The binder, an antibody Fv, covered a largely helical surface of an RNA 2',3'-cyclic phosphodiesterase from an Alphaproteobacteria bacterium. Its heavy chain lay along a helix rich in basic residues, while its light chain reached a neighbouring, more acidic helix and an adjoining loop.

Target sequence: MIRLFVALDIPEAVSDRLSLLETGIPGARWTPSDNLHLTLRFIGEVNEATARDIDDVLSTIRSAQFALSLSGLDTFGGRRPHALFIKTRPSTELVHLQAKVDNALHRLGLTLEARKFVPHVTLARLRDVPEAKLAAFIQSANLFDTGPFPVDGFCLFSSELGEEGSTYFIERRYPLQAA

Starting design: VH: QVQLQESGPGLVKPSETLSLTCTVSGGSIDNLHPENGWIRQPPGKGLEWIGSIEGDGDTFYNPSLKSRVTISVDTSKNQFSLKMNSMTAADTAVYYCARYDYYSYIETEDDQGQVKMYWGQGTLVTVSS VL: QSALTQPPSVSGAPGQRVAISCTGSSAGIGSIHNAHWYQQLPRTAPKLLIYGENKRPSGVPDRFSGSQSGTSASLVITGLQPEDEADYFCQSYVASQLAIVFGTGTKVTVL

Computed backbone of the complex, before any changes:
């Protein structure tokens, strides 16, 4: 069994800028800079035959290259936040690409968990973080913006759980179409 | 709710091109999640998938039919279409347009994220010799 | 063209259990993934009965159930009713061909 997800990897220059945000919250477990990614679709554990089928359907995707910017921090988990993330600026191209990925996987007949696509890059896992410190941190980073960076492809990732968290491997990279 | 209606000729001469249109009401054809397509059924026989199209115009075809099939979308009319060249008597069938809607976001509590499949009424196309 | 293999017909008395198999091995298709099932009454369009192996759309009675192993799918009808007399088709996606493939169809007769 192999644990898979589809995502954009984040360019090193952008990851370096994001890592500058990764301090100042007690109890935060910060995402390592080389683990930063924007998930398009989580798949889960599949066997090798299904993994090859997934590669085949993702290879059919034809979508245009575009630029993306990250700005705005928020949390998941409501009253007990468990993740801190940075949002994308609105992008119709990103939403379109995510829909193409979903369509391809549903064409294969995979029964995937239904949920709204909320584009984000997770910066930290949170446990018992003081609410006031978290709110102040979010407010202080309100104006952070990566500026535009190119998105020229997307990836099929595998993951392995270790003692210090997950290790991600790019299994395949799929190019987007140049203008 | 979403409804599909086929339109086009019921009679086609051998070697000519079949042209069918499916009009979608109650849902937008340029939504990215639904997959729209064509399925046919010869009288008294099974179903055959012809092809599918996404709202952005990307197409997927049955490999056995691909050389003579074109599916297209017209978002301004909320329609998608089938053209099939070089018709023969073996192509006589009921032609269905269909829409597979799997969008994961629930707009109302009653939707609960269910998959929905919509079919047109079907149109018999006879290839006369 | 390839088709998934189904028995041409099955029959049962009202209240009985019938099962319909769907296999790809005779058509050279390896595994069946997340099969869908359709019911077709005479002179009507097919209706989605089961999707994603074993899920029922709203309005489908729970006497219809689906199951799947890596080589085949099965539709089971318990408590067979006269209105269940119809043609039944399985459907799967074949990734190596990038194609949707239907089964050959099974006529269910209620005796």
């Amino acid at each position: 069994m192999i644990r898979l997800f589809v995502a954009l990897d984040i360019p090193e220059a952008v990851s370096d800028r994001l890592s500058l945000l990764e301090t100042g919250i007690p109890g935060a477990r910060w995402t390592p800079s080389d683990n930063l990614h924007l998930t398009l679709r989580f798949i889960g554990e599949v066997n090798e035959a299904t993994a090859r089928d997934i590669d085949d359907v993702l290879s059919t995707i034809r979508s245009a290259q575009f630029a993306l910017s990250l700005s705005g921090l928020d949390t998941f988990g409501g009253r007990r936040p468990h993740a801190l993330f940075i949002k994308t600026r609105p992008s119709t191209e990103l939403v379109h690409l995510q829909a193409k990925v979903d369509n391809a996987l549903h064409r294969l007949g995979l029964t995937l968990e239904a949920r709204k696509f909320v584009p984000h890059v997770t910066l930290a896992r949170l446990r018992d973080v003081p609410e006031a410190k978290l709110a102040a941190f979010i407010q202080s980073a309100n104006l952070f913006d990566t500026g535009p960076f190119p998105v020229d492809g997307f990836c099929l990732f595998s993951s392995e759980l270790g003692e210090e968290g997950s290790t991600y491997f790019i299994e395949r990279r799929y190019p987007l179409q140049a203008a | 709710q979403v409804q599909l209606q086929e339109s086009g000729p019921g009679l086609v001469k051998p070697s000519e091109t079949l042209s069918l249109t499916c009009t979608v009401s109650g849902g937008s054809i340029d939504n990215l999640h639904p997959e729209n397509g064509w399925i046919r059924q010869p009288p008294g026989k099974g179903l055959e998938w012809i092809g599918s199209i996404e709202g952005d115009g990307d197409t997927f075809y049955n490999p056995s039919l691909k050389s003579r099939v074109t599916i297209s979308v017209d978002t301004s009319k909320n329609q998608f279409s089938l053209k099939m060249n070089s018709m023969t008597a073996a192509d006589t069938a009921v032609y269905y347009c269909a829409r597979y809607d799997y969008y994961s976001y629930i707009e109302t509590e009653d939707d609960q994220g269910q998959v929905k499949m919509y079919w047109g009424q079907g149109t018999l196309v006879t290839v006369s010799s | 063209q390839s088709a998934l293999t189904q028995p041409p017909s099955v029959s049962g008395a009202p209240g009985q259990r019938v099962a319909i198999s769907c296999t790809g091995s005779s058509a050279g298709i390896g595994s069946i993934h997340n099969a869908h099932w359709y019911q077709q009454l005479p002179r009507t369009a097919p209706k989605l009965l089961i999707y994603g192996e074993n899920k029922r759309p709203s309005g489908v009675p729970d006497r219809f159930s689906g199951s799947q192993s890596g080589t085949s799918a099965s539709l089971v009808i318990t408590g067979l009713q006269p209105e269940d007399e119809a043609d039944y088709f399985c459907q799967s996606y074949v990734a190596s061909q990038l194609a949707i493939v239907f089964g050959t169809g099974t006529k269910v007769t209620v005796l």

All structures and effects on binding described here were computed, not measured. Residues are numbered sequentially along each chain, not by an antibody numbering scheme.

## Light-chain A95K

Light-chain A95, in CDR-L3, rested against target D53. In a word, the prediction for A95K was worse, and by a wide margin. The variant could not be placed reliably on the target, so its contacts were unknown. Lysine might seem a natural partner for an aspartate, but the site probably had too little room for it. The starting design remained the current lead.

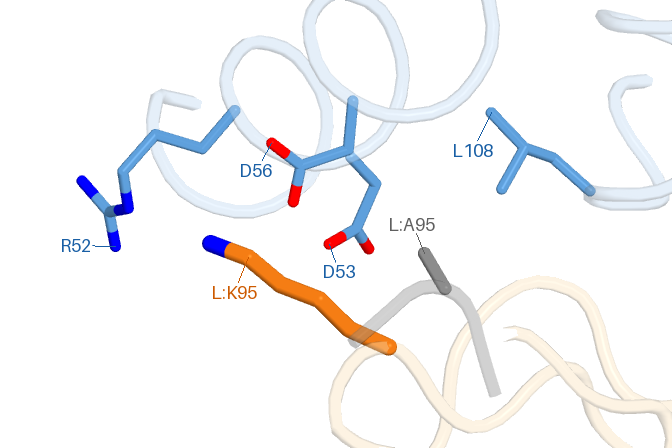
Light-chain A95K with target R52, D53, D56 and L108, showing the old side chain in gray, the new one in orange and target residues in blue. In every panel, a dashed line is a polar contact in that particular model; the discussion ignores those that don't recur across predictions.

## Heavy-chain D111E

Heavy-chain D111, in CDR-H3, had no lasting contact with the target. Predicted binding with D111E was an improvement on the current lead, and the mutation was carried forward. The glutamate, which kept the charge and added a methylene, made no lasting contact either, so the contacts did not explain the gain.

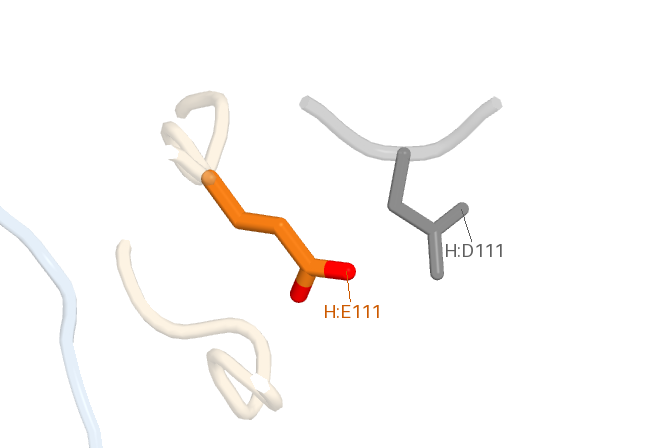
Heavy-chain D111E, with the old binder laid onto the new pose and no target residue near enough to draw.

## Heavy-chain H33M

Heavy-chain H33, in CDR-H1, lay against target A99 and D102. The computed verdict on H33M was that it strongly destabilized binding, and it was dropped. Methionine kept the contact with A99 but not with D102. Elsewhere, heavy-chain I106 left target A114 and heavy-chain E54 gained packing against target K100. A flexible, nonpolar side chain may have been a poor substitute for a polar ring beside an aspartate.

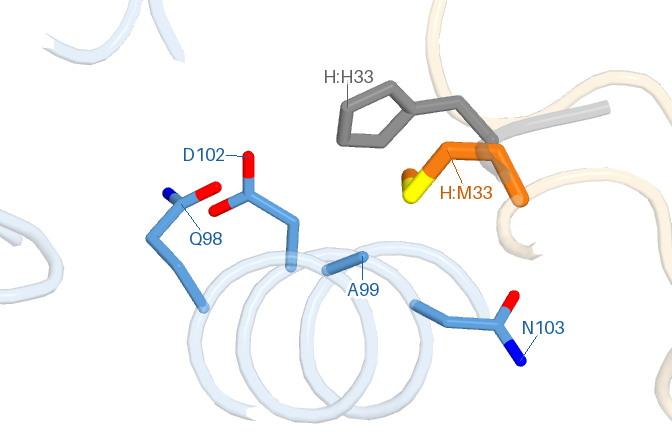
Heavy-chain H33M with target Q98, A99, D102 and N103.

## Light-chain H33R

In the current lead, light-chain H33 of CDR-L1 only grazed target N47, A49, T50 and L108. H33R improved predicted binding and joined D111E in the lead. The arginine formed a salt bridge with target D53 and settled against A49, while heavy-chain L32 gained contact with target H96. Arginine's longer reach and dependable positive charge probably let it engage the acidic helix where histidine had not done so consistently.

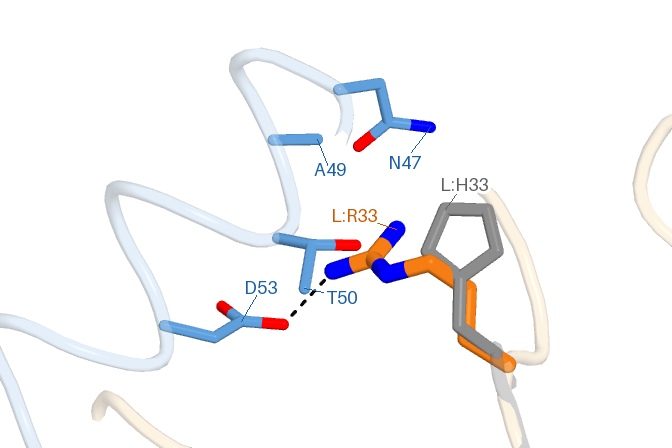
Light-chain H33R with target N47, A49, T50 and D53.

## Heavy-chain E54P

Heavy-chain E54, in CDR-H2, formed salt bridges with target K100 and R107 and a hydrogen bond with N103. The modelled effect of E54P was, in short, much worse binding, and the lead was unchanged. Proline only brushed N103 and R107. Nearby heavy-chain D56 lost its hydrogen bond to target H96, although light-chain Y93 gained contact with target V57. Removing a carboxylate from between basic residues was the likely cost, and proline may also have distorted the backbone.

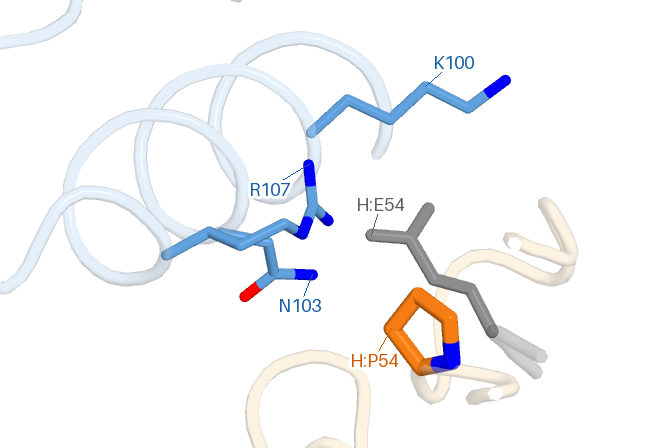
Heavy-chain E54P with target K100, N103 and R107.

## Heavy-chain D56E

Heavy-chain D56, also in CDR-H2, hydrogen-bonded to target H96 and lay against K100, with which it formed a salt bridge. D56E was predicted to be a large regression from the current lead and was discarded. No trustworthy binding arrangement emerged for this variant. Because the charge was unchanged, the result suggested that the site depended on aspartate's shorter reach or the loop shape it supported.

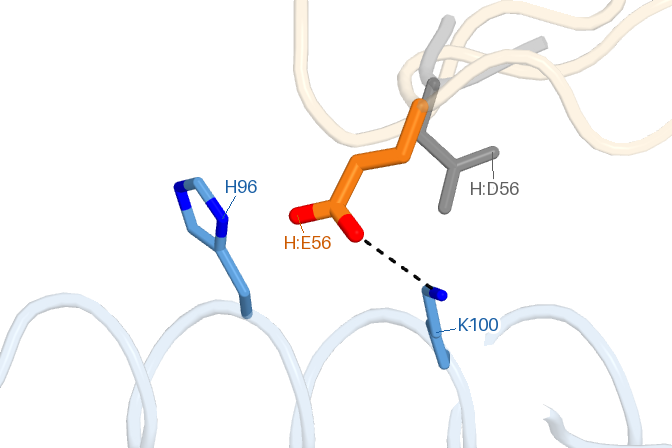
Heavy-chain D56E with target H96 and K100.

## Light-chain A95N

Light-chain A95 still sat against target D53. The verdict on A95N was a severe destabilization of predicted binding, so alanine stayed. Asparagine hydrogen-bonded to D53 and pressed against both D53 and target D56, yet these added contacts did not translate into a better design. Together with the lysine variant, this pointed to a tight site that favored a small side chain over a larger polar one.

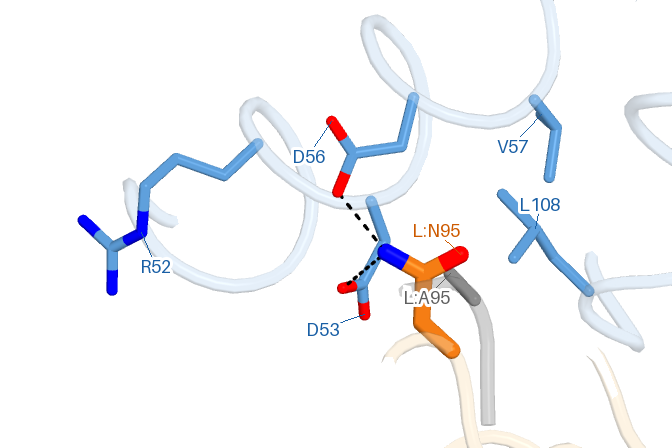
Light-chain A95N with target R52, D53, D56, V57 and L108.

## Heavy-chain L32G

Heavy-chain L32, in CDR-H1, lay against target H96 and A99, and its backbone hydrogen-bonded to N103. L32G greatly weakened predicted binding and was not kept. Glycine preserved the backbone bond but lost the side-chain packing, while light-chain Y93 gained contact with target V57. The leucine's nonpolar bulk probably mattered here, and glycine may also have loosened the loop.

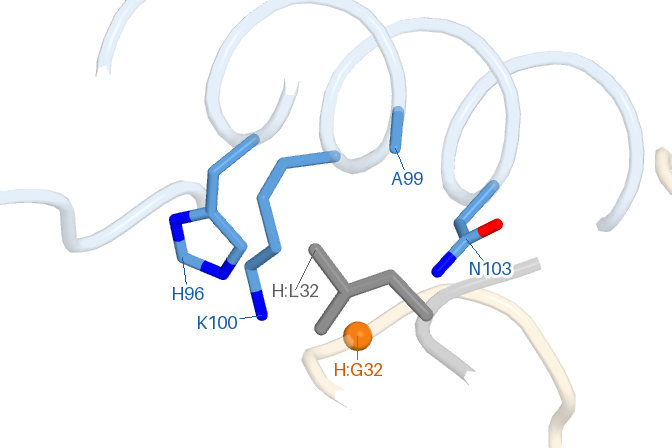
Heavy-chain L32G with target H96, A99, K100 and N103.

## Heavy-chain Y102S

Heavy-chain Y102, in CDR-H3, leaned on target H106. Put briefly, the prediction for Y102S was far worse, and tyrosine was retained. Serine made only glancing contact with target A114, and heavy-chain S104 lost a hydrogen bond to target D102. Serine was presumably too small to replace the aromatic ring against the helix.

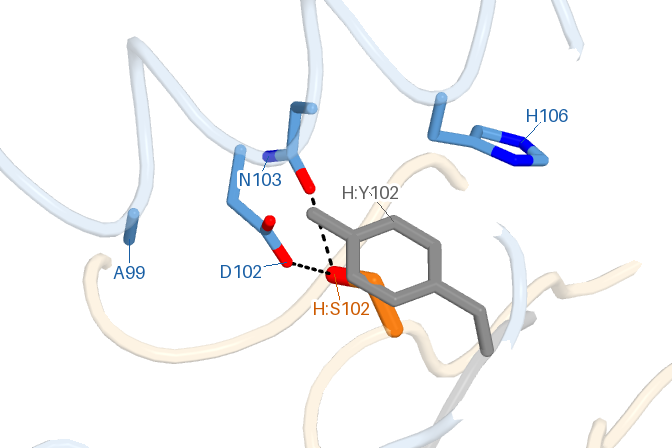
Heavy-chain Y102S with target A99, D102, N103 and H106.

## Light-chain L98F

Light-chain L98, in CDR-L3, touched target T60. Against the current lead, L98F was a steep step back in computed binding and was set aside. Phenylalanine still touched T60, but heavy-chain S104 lost its hydrogen bond to target D102 and heavy-chain Y105 came away from target K116. The larger, rigid ring may have shifted the whole Fv enough to disturb CDR-H3.

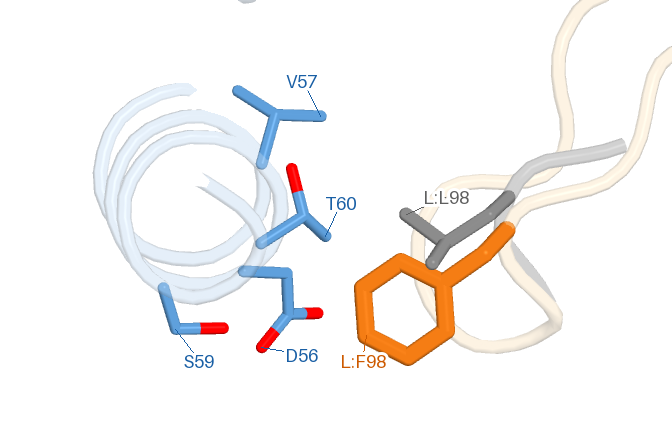
Light-chain L98F with target D56, V57, S59 and T60.

## Light-chain L98Y

The same light-chain leucine, in contact with target T60, was changed to tyrosine. L98Y was judged strongly destabilizing for predicted binding, and leucine stayed. Tyrosine also kept the T60 contact, and the bond between heavy-chain S104 and target D102 again disappeared. Since the ring fared poorly with or without a hydroxyl, its size or shape was the likelier problem.

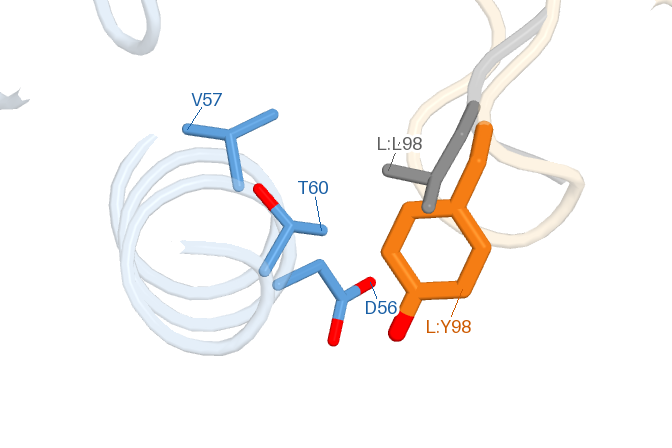
Light-chain L98Y with target D56, V57 and T60.

## Heavy-chain Y103K

Heavy-chain Y103, in CDR-H3, made only slight contact with target A114. Y103K strengthened predicted binding and was added to the current lead. Lysine was just as marginal against A114. Light-chain Y93 gained contact with target V57, whereas heavy-chain L32 lost its backbone bond to target N103 and heavy-chain H33 left target A99 and D102. These changes did not account for the gain. They also suggested that lost contacts alone had not explained the heavy-chain H33M result.

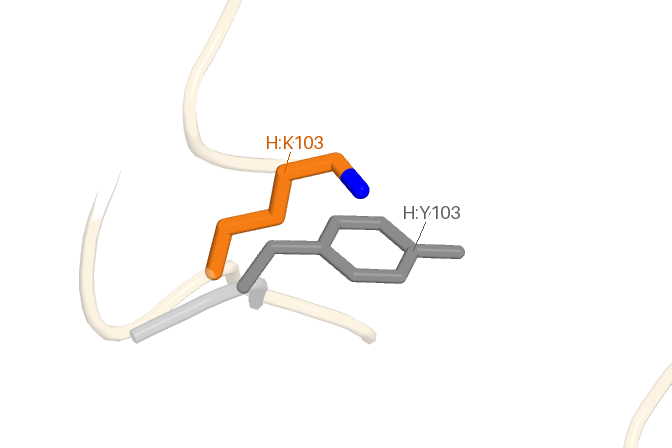
Heavy-chain Y103K, with no target residue near enough to draw.

## Heavy-chain I106S

Heavy-chain I106, in CDR-H3, rested on target A114. In a word, the predicted effect of I106S was neutral, so the current lead stood. Serine held no consistent contact with the target, and heavy-chain L32 lost its contact with target V95. The isoleucine's contact with the target loop therefore appeared to contribute little.

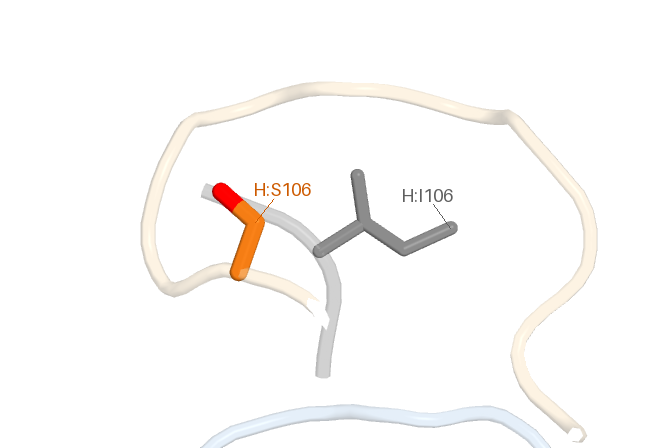
Heavy-chain I106S, with the old binder laid onto the new pose and no target residue near enough to draw.

## Heavy-chain Y102Q

In the current lead, heavy-chain Y102 lay against target D102 and H106 and hydrogen-bonded to both the side chain and backbone of N103. Y102Q was a predicted regression and was not adopted. Glutamine touched and hydrogen-bonded to H106 but lost the D102 and N103 contacts, and light-chain N34 lost a hydrogen bond to the backbone of target L108. Like serine, it apparently could not replace tyrosine's broad ring and far-reaching hydroxyl.

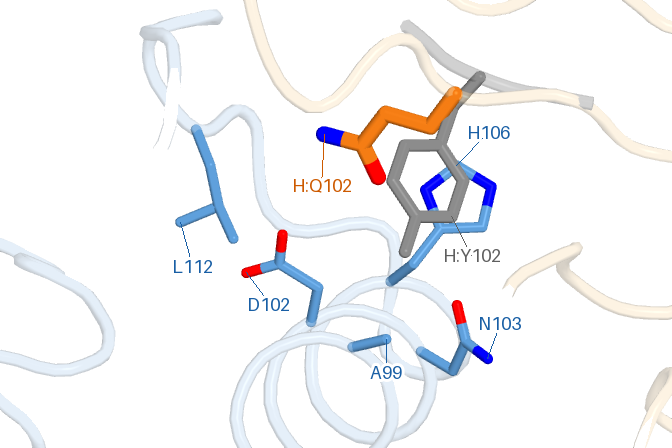
Heavy-chain Y102Q with target A99, D102, N103, H106 and L112.

## Resulting design

The best design carried heavy-chain D111E and Y103K and light-chain H33R. Its predicted binding was far better than the start's, and its interface was modelled with confidence.

Final sequence: VH: QVQLQESGPGLVKPSETLSLTCTVSGGSIDNLHPENGWIRQPPGKGLEWIGSIEGDGDTFYNPSLKSRVTISVDTSKNQFSLKMNSMTAADTAVYYCARYDYKSYIETEDEQGQVKMYWGQGTLVTVSS VL: QSALTQPPSVSGAPGQRVAISCTGSSAGIGSIRNAHWYQQLPRTAPKLLIYGENKRPSGVPDRFSGSQSGTSASLVITGLQPEDEADYFCQSYVASQLAIVFGTGTKVTVL

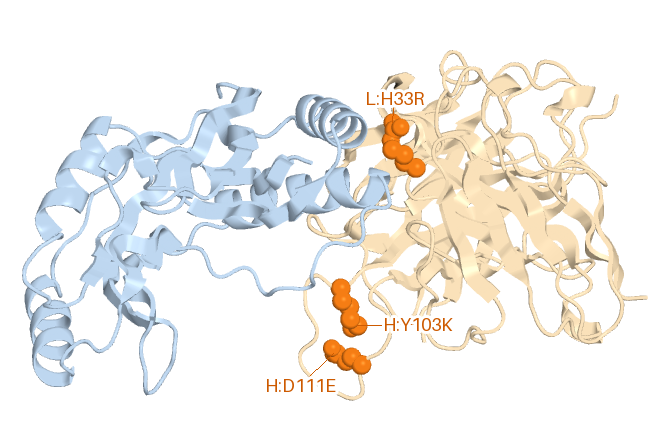
The whole final complex, with the target in pale blue, the binder in pale orange and side chains that differ from the start as orange spheres.

## What the predictions favored

The predictions favored matching charge on both helices. Heavy-chain E54, D56 and D58 met target K100, with E54 also reaching R107, while light-chain R33 paired with target D53. Around these, the interface favored leucine at heavy-chain 32 against target V95 and H96, and tyrosine at heavy-chain 102 against target D102, N103 and H106. Heavy-chain F60 and light-chain Y93 also covered target R107, although neither was varied.

Away from the main contacts, glutamate at heavy-chain 111 and lysine at 103 were preferred for unclear reasons, and position 106 tolerated serine. The changes to avoid were proline at heavy-chain 54, a longer acid at 56, methionine at 33, and smaller side chains at 32 or 102. On the light chain, the predictions favored keeping alanine at 95 over larger polar residues, and leucine at 98 over aromatic rings.